# Minibinder variants against a DNA polymerase beta domain

The target was a DNA polymerase beta domain protein region from Syntrophomonadaceae: MAEGKGRADISDYRVLRRRLLGLEERKKERLYRLAWQRAVDVATMLKERYGAGEVYLYGSLAWGGFDEHSDIDLFVVGLAGEYWQAYIDAEAAASPFLVSVACAEDCTESLKAKVKEKGVRL

The starting minibinder had 93 residues: QSILEKARDLKKEVLKVYELVKKDKEDPETQRKIKRVVRKGKALKHEFYVELKRLEAKIAEYGAEAMRKEKEEAEEADRIMKRIFALNLEIKN

Predicted complex (target, then binder):
């Protein structure tokens, strides 16, 4: 009886800890889904309003490790409109997430190759 | 401090971080500095955008020739800001 109760207390702690970890994983999953939706929204806006040819998602959202402090990292090919205005509008559309908008024309070949290989075209 | 001076100062800070990245990108202090200069770049971009809108309004009111000096400074700041963003992208990734 006493040993069984001690086992139940340990099992209750492990069950509680597992449930707390599961809640954190579900929160992280919701964070990913929302961030992904925002990335798509920004990509659509850049294509429709600023003439972007291609938009890729890269960085932690695409490659893993995204958390509440991470940026949505976007790589843009062929942006025709005003870069600074597009960036400001991207920040508004990405809310509540931070966003980084990179133009392919301003980036090193190393970064372009990595994005084309491992990025997600939106 | 003018937007051009802020841009020049930030570029210097970014270049120092770039050298640290070449030595050991995974160093925790270097990682903190990367995040800081990226954040500073984004904050300065927003400030720069506000100044560009102000300049556009002044050009509309007073004409481009009257605002030539401010326009030239804004063009130099634009070039520096774009370089900052390119460097930050490289050190971040």
């Amino acid at each position: 009886m006493a040993e069984g109760k001690g086992r139940a207390d340990i099992s209750d702690y492990r069950v509680l800890r597992r449930r707390l970890l599961g809640l954190e994983e579900r929160k992280k999953e919701r964070l990913y889904r929302l961030a992904w939706q925002r990335a798509v929204d920004v990509a659509t806006m850049l294509k429709e309003r600023y003439g972007a040819g291609e938009v890729y998602l890269y960085g932690s959202l695409a490659w893993g490790g995204f958390d509440e402090h991470s940026d949505i990292d976007l790589f843009v090919v062929g942006l025709a409109g005003e870069y600074w205005q597009a960036y400001i509008d991207a920040e508004a559309a990405a809310s509540p997430f931070l966003v980084s908008v990179a133009c392919a024309e301003d980036c090193t070949e190393s970064l372009k190759a990595k994005v084309k290989e491992k990025g997600v075209r939106l | 401090q003018s937007i051009l001076e802020k841009a020049r100062d930030l570029k210097k800070e970014v270049l120092k971080v770039y050298e640290l990245v070449k030595k050991d990108k995974e160093d925790p202090e270097t990682q903190r500095k990367i995040k800081r200069v990226v954040r500073k770049g984004k904050a300065l971009k927003h400030e720069f955008y506000v100044e560009l809108k102000r300049l556009e309004a002044k050009i509309a009111e007073y004409g481009a020739e009257a605002m030539r000096k401010e326009k030239e400074e804004a063009e130099e700041a634009d070039r520096i800001m774009k370089r900052i963003f390119a460097l930050n992208l490289e050190i971040k990734n």

The site ran from a target helix bearing Tyr83, Trp84, Tyr87, Ile88 and Glu91, across strands and loops carrying Tyr58, Asp71, Asp73 and Ala102, to Thr108 and Leu111. The binder faced it with helices 2 and 3.

All structures and binding effects here were computed, not measured. Each candidate was compared with the template, the best design up to that point.

## 1. Positions 42, 82, 90 and 92

For lysine 42 to serine in helix 2, with lysine 82 to glutamate, glutamate 90 to arginine and lysine 92 to isoleucine in helix 3, the predicted binding verdict was strongly unfavorable. Binder Lys42 and Lys92 had formed salt bridges to the target's aspartates, while Lys82 lay against target Tyr83 and Glu90 against target Thr108. No reliable complex emerged, and no single swap could be blamed.

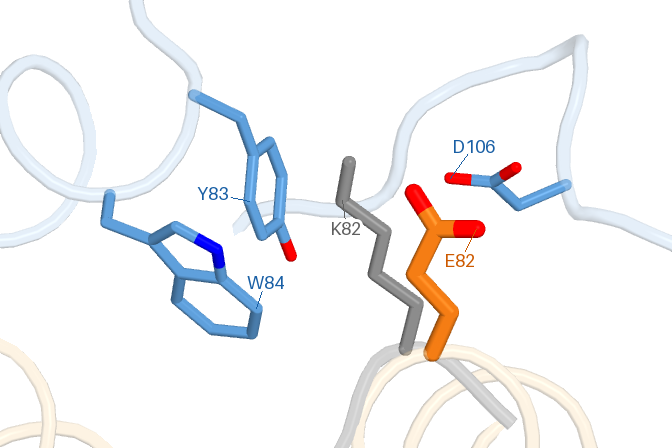
Lysine 82 to glutamate, overlaid on the template's pose near target Tyr83, Trp84 and Asp106, with the old side chain gray, the new orange and target residues blue. Throughout, dashed lines are the polar contacts of just the one model drawn; some don't hold up in repeat predictions, and the text doesn't count them.

## 2. Positions 49 and 90

With tyrosine 49 to threonine and glutamate 90 to asparagine, the modelled association deteriorated sharply. From helix 2, Tyr49 had covered target Trp84 and Ile88 and hydrogen-bonded to Gln85. Threonine probably lacked the reach, but the pose was uncertain and the swaps were not separated.

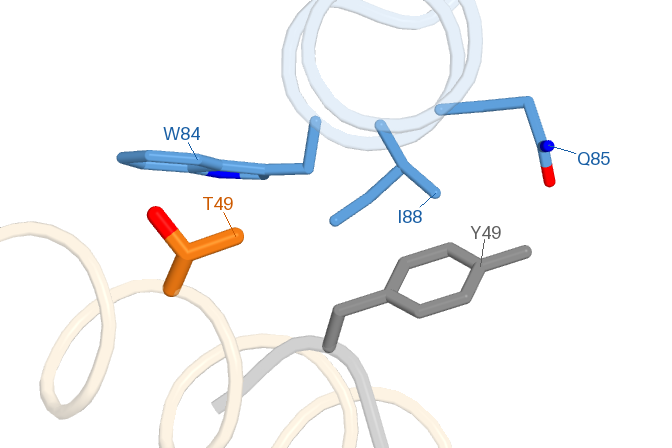
Tyrosine 49 to threonine, overlaid on the template's pose near target Trp84, Gln85 and Ile88.

## 3. Position 81

Next came methionine 81 to glutamate, which greatly worsened predicted binding. This helix 3 methionine had rested on target Trp84. The candidate could not be placed reliably, plausibly because burying a carboxylate against an indole is costly.

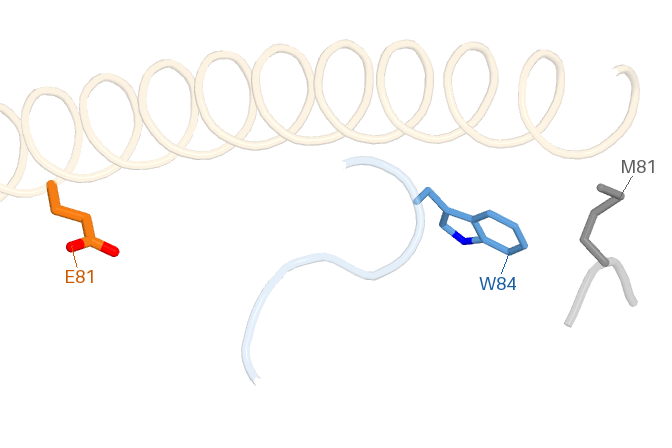
Methionine 81 to glutamate, overlaid on the template's pose beside target Trp84.

## 4. Position 42

For lysine 42 to isoleucine, the computed verdict was neutral, and the template stayed. The salt bridge to target Asp71 disappeared, while binder His46 gained a hydrogen bond to target Glu91. That bridge seemed dispensable, or at least replaceable.

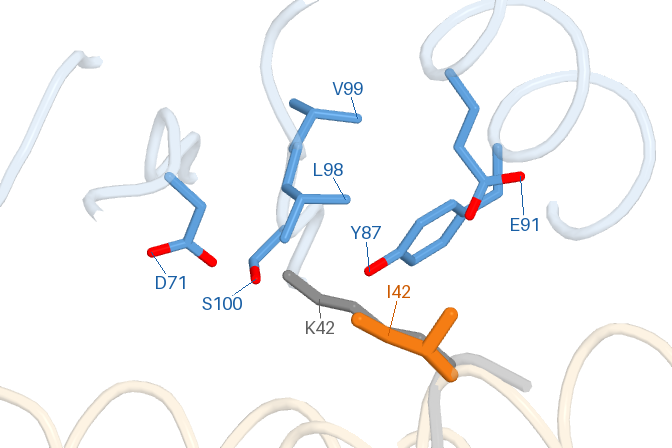
Lysine 42 to isoleucine near target Asp71, Glu91 and Leu98.

## 5. Position 48

With phenylalanine 48 to valine, the predicted association weakened severely. The helix 2 ring had packed against target Trp84. A short, branched valine probably left a gap, though no trustworthy pose was available to show it.

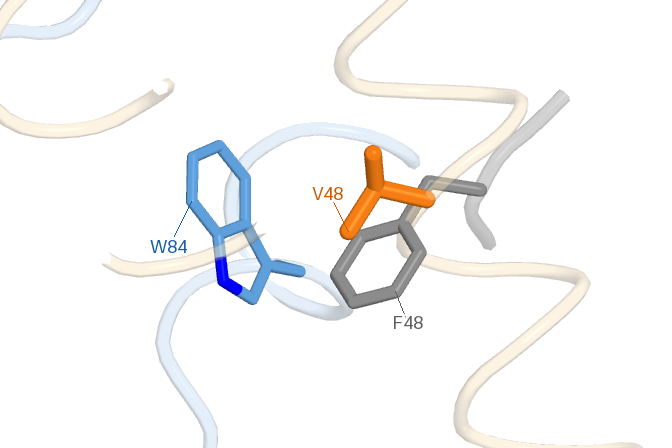
Phenylalanine 48 to valine beside target Trp84.

## 6. Positions 45 and 48

Lysine 45 to arginine with phenylalanine 48 to tyrosine worsened modelled binding. Both original helix 2 residues had touched target Trp84, and Lys45 also met target Tyr87 and paired with Glu91. The bulkier replacements may have crowded this patch, but their placement was unresolved.

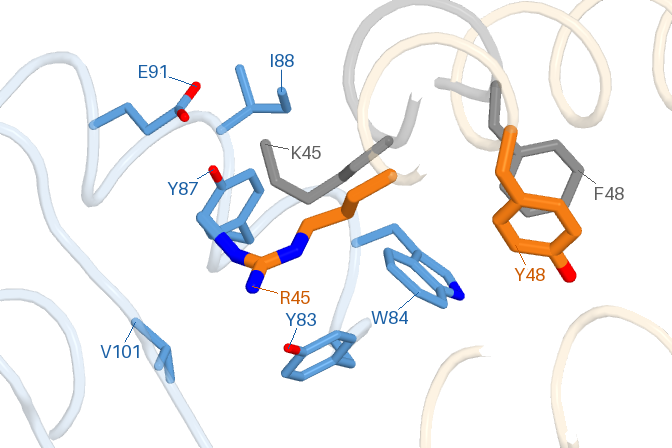
Lysine 45 to arginine and phenylalanine 48 to tyrosine near target Trp84, Tyr87 and Glu91.

## 7. Position 85

For phenylalanine 85 to tryptophan, the predicted verdict was unfavorable. Phe85, on helix 3, had leaned on target Tyr87. The candidate found no convincing pose, perhaps because the indole was too large.

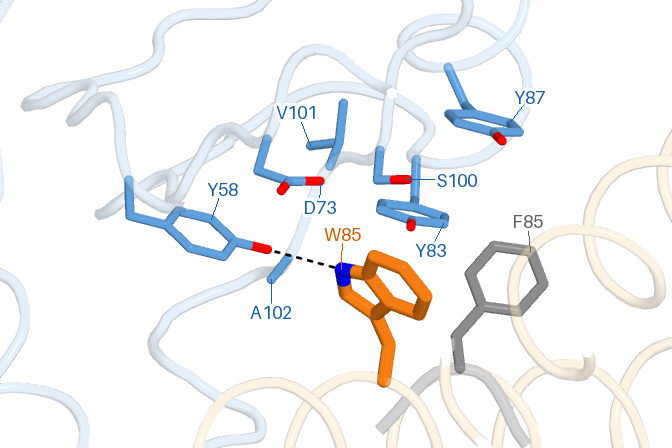
Phenylalanine 85 to tryptophan near target Tyr83, Tyr87 and Ala102.

## 8. Position 85

With phenylalanine 85 to leucine, the modelled association improved greatly, and this candidate became the template. Leu85 kept target Tyr87 and also reached Trp84. Binder Leu89 gained contact with target Asp73, and binder Glu90 a hydrogen bond to target Ser110. Given the tryptophan result, a smaller hydrophobe seemed to let helix 3 seat better.

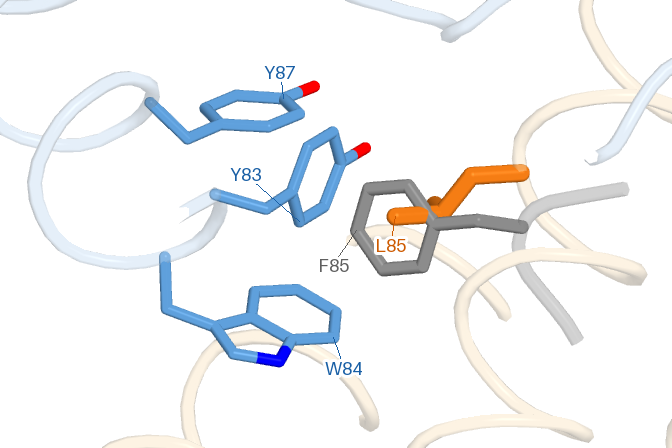
Phenylalanine 85 to leucine among target Tyr83, Trp84 and Tyr87.

## 9. Position 67

Next came methionine 67 to leucine, which worsened predicted binding. Neither residue at this helix 3 position consistently touched the target. Binder Leu89 lost target Leu111, but the contacts did not explain why.

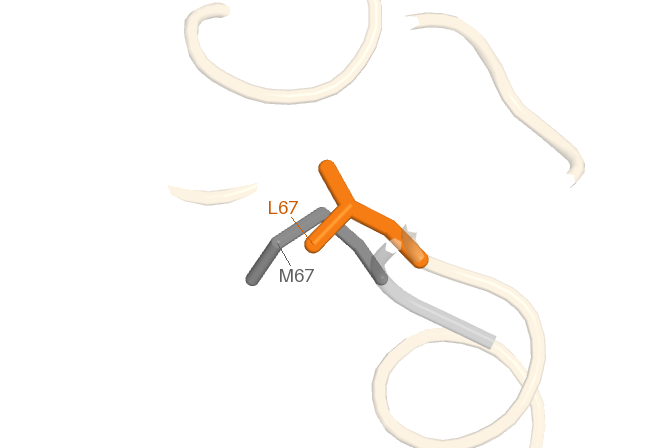
Methionine 67 to leucine, with no target residue near enough to draw.

## 10. Position 90

For glutamate 90 to alanine, the computed verdict was strongly unfavorable. Glu90 had hydrogen-bonded to target Thr108 and Ser110 and lain against Leu111, whereas alanine only grazed Thr108. Binder Leu89 and Lys92 lost contacts too, suggesting that the glutamate anchored the end of helix 3.

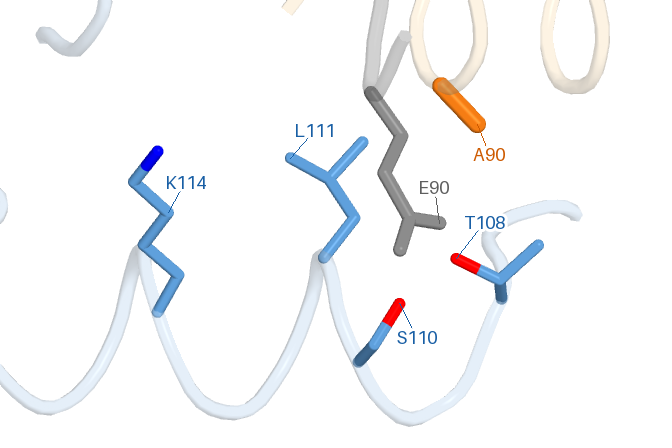
Glutamate 90 to alanine near target Thr108, Ser110 and Leu111.

## 11. Positions 78 and 89

With aspartate 78 to serine and leucine 89 to methionine, the predicted association improved, and both helix 3 swaps entered the template. Ser78 preserved the hydrogen bond to target Trp84, although binder Tyr49 lost its contact with that ring. Met89 kept target Tyr58 and Asp73 and traded Leu111 for Leu74 and Ala102. Its longer, flexible chain may have fitted the strands better, though neither swap was tested alone.

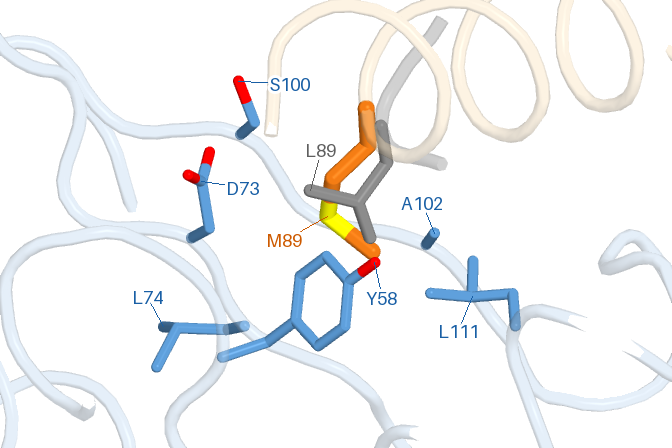
Leucine 89 to methionine near target Tyr58, Leu74 and Ala102.

## 12. Positions 49 and 90

Tyrosine 49 to histidine with glutamate 90 to asparagine greatly worsened modelled binding. The local contacts hardly explained it: His49 touched target Trp84 and Ile88, and Asn90 still bonded to target Thr108 and Ser110. However, binder Met89 lost target Ala102, and binder Lys92 lost its bonds to target Asp71 and Ser100. The shorter asparagine may have shifted the helix end.

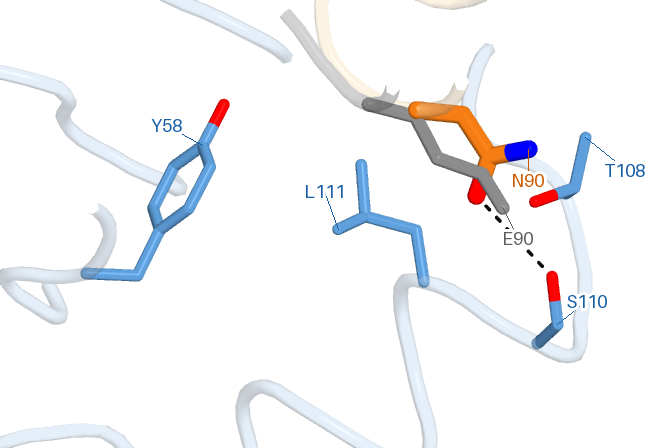
Glutamate 90 to asparagine near target Thr108, Ser110 and Leu111.

## 13. Position 18

For tyrosine 18 to phenylalanine, the predicted verdict was neutral, and the swap was not kept. The helix 1 tyrosine had skimmed target Thr108 and Ser110, while phenylalanine settled against Thr108. The hydroxyl apparently mattered little.

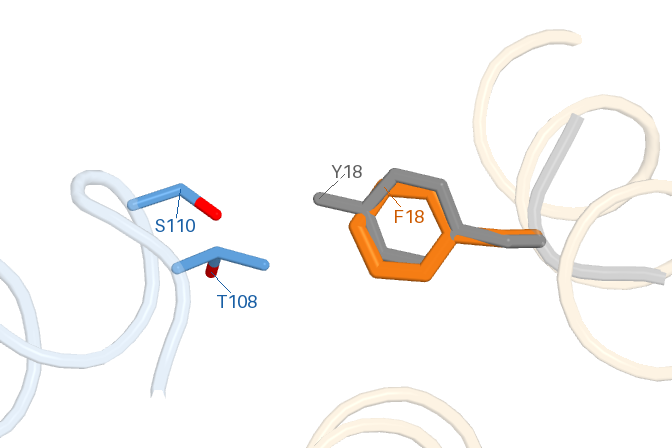
Tyrosine 18 to phenylalanine beside target Thr108 and Ser110.

## 14. Positions 29 and 89

With glutamate 29 to aspartate and methionine 89 to leucine, the computed association deteriorated. Position 29, in helix 2, made no lasting target contact either way. Leu89 held target Tyr58 and Asp73 but gave up Leu74 and Ala102, making it the likelier cause.

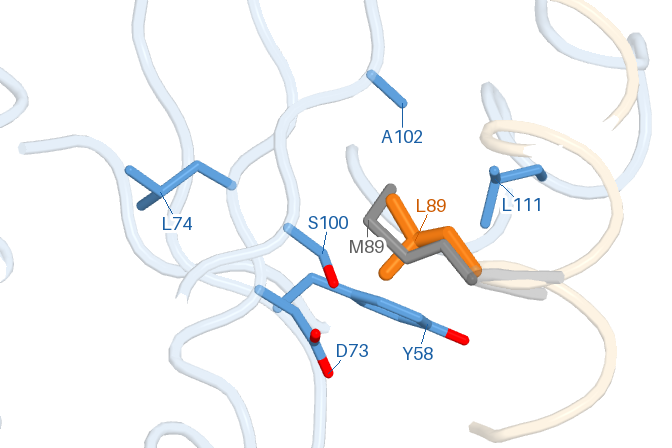
Methionine 89 to leucine near target Tyr58, Leu74 and Ala102.

## 15. Positions 42, 45, 81 and 83

Next came lysine 42 to arginine, lysine 45 to alanine, methionine 81 to leucine and arginine 83 to glutamine, which together improved predicted binding and entered the template. Arg42 kept the bridge to target Asp71 and added contact with Leu98. Ala45 and Leu81 both stayed against target Trp84, while Gln83 gave up a hydrogen bond to the backbone of target Asp106.

Alanine also surrendered target Tyr87 and the bridge to Glu91, but binder His46 engaged that glutamate, and binder Tyr49 regained target Trp84. Trimming position 45 may have made room for its neighbors, although the credit belonged to the set.

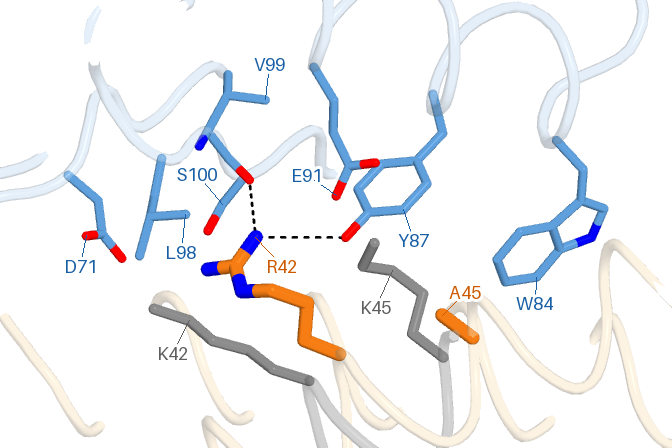
Lysine 42 to arginine and lysine 45 to alanine near target Asp71, Trp84, Glu91 and Leu98.

## 16. Position 73

For glutamate 73 to lysine in binder helix 3, the modelled verdict was neutral, leaving the template unchanged. Neither side chain steadily engaged the target, which probably explained why the charge reversal was tolerated.

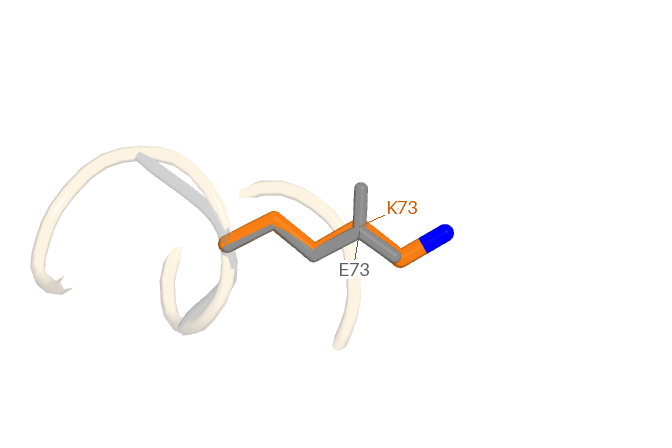
Glutamate 73 to lysine, with no target residue within drawing range.

## 17. Positions 82 and 89

With lysine 82 to valine and methionine 89 to threonine, the predicted association deteriorated sharply. Val82 retained target Tyr83, Trp84 and Asp106. Met89 had by now spanned target Tyr58, Asp73, Leu74, Ser100, Ala102 and Leu111, of which threonine reached only Tyr58. That loss was the likelier cause, though both beta-branched replacements could also have strained the helix.

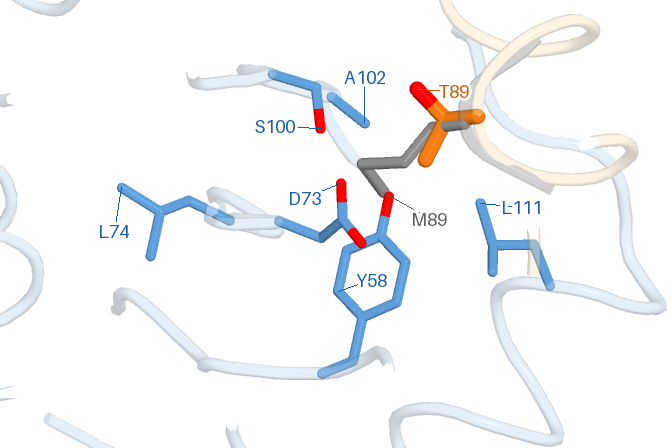
Methionine 89 to threonine near target Tyr58, Ala102 and Leu111.

## 18. Positions 18, 49, 82 and 92

Tyrosine 18 to alanine, tyrosine 49 to alanine, lysine 82 to arginine and lysine 92 to leucine together worsened computed binding. Arg82 added salt bridges to target Glu105 and Asp106. Against that, Ala18 fell out of contact, Ala49 lost target Gln85, and Leu92 lost the bonds to target Asp71, Asp73 and Ser100. The losses apparently outweighed the new bridges.

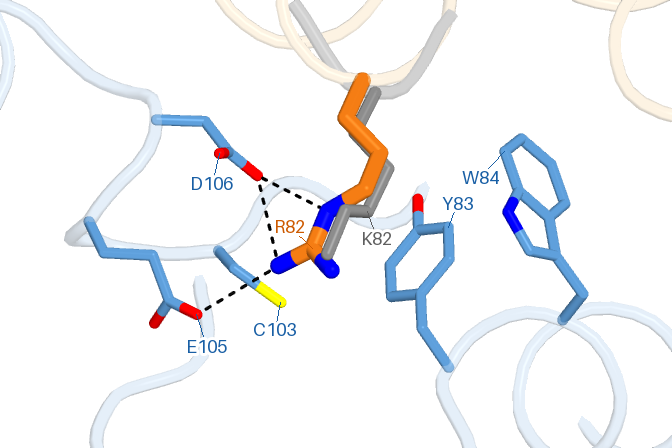
Lysine 82 to arginine near target Tyr83, Glu105 and Asp106.

## 19. Positions 82 and 92

For lysine 82 to arginine with lysine 92 to histidine, the predicted verdict was neutral, and the template stood. Arg82 again bridged to target Glu105 and Asp106, while His92 lost the lysine's bonds and merely brushed target Asp71. Gain and loss may have cancelled, which would trace the previous candidate's deficit to its alanines or its Leu92.

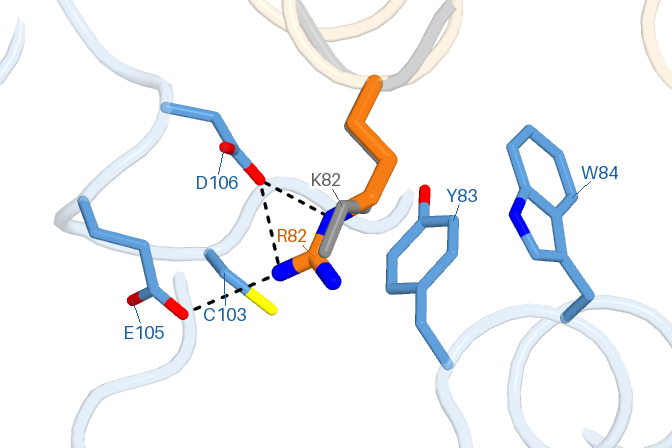
Lysine 82 to arginine beside target Trp84, Glu105 and Asp106.

## What this target wants from a binder

Candidate 15 ranked best overall, far above the start in predicted binding and with a confidently modelled interface. It carried Arg42, Ala45, Ser78, Leu81, Gln83, Leu85 and Met89.

Its sequence was: QSILEKARDLKKEVLKVYELVKKDKEDPETQRKIKRVVRKGRALAHEFYVELKRLEAKIAEYGAEAMRKEKEEAEEASRILKQILALNMEIKN

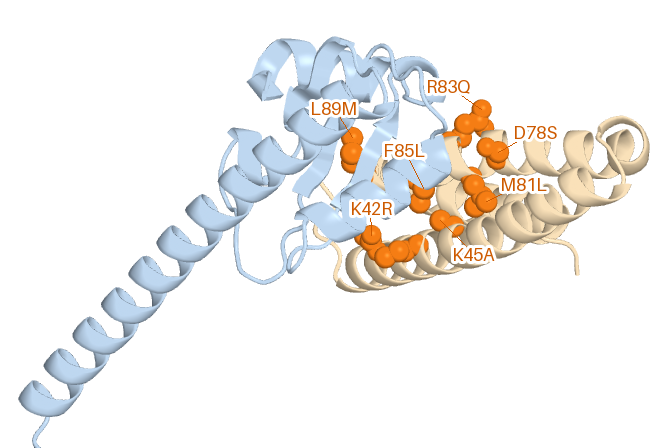
The final complex, with the target pale blue, the binder pale orange and side chains that differ from the start as orange spheres.

The predictions favored a hydrophobic collar around target Trp84, built from binder Ala45, Phe48, Tyr49, Leu52, Leu81 and Leu85, with a hydrogen bond from Ser78. Position 48 did far better with phenylalanine than valine, whereas 85 preferred leucine to either aromatic tried.

At the end of binder helix 3, they favored a long, flexible methionine at 89 against the target's strands, and glutamate at 90 facing target Thr108 and Ser110. Basic residues at binder positions 42 and 92 complemented the target's aspartates, though their bridges seemed replaceable.

The clearest things to avoid in the binder were valine at 48, glutamate at 81, tryptophan at 85, alanine at 90 and, for unclear reasons, leucine at 67. Shorter side chains at 49 and 89 also fared poorly in the predictions, but were tried only alongside other swaps.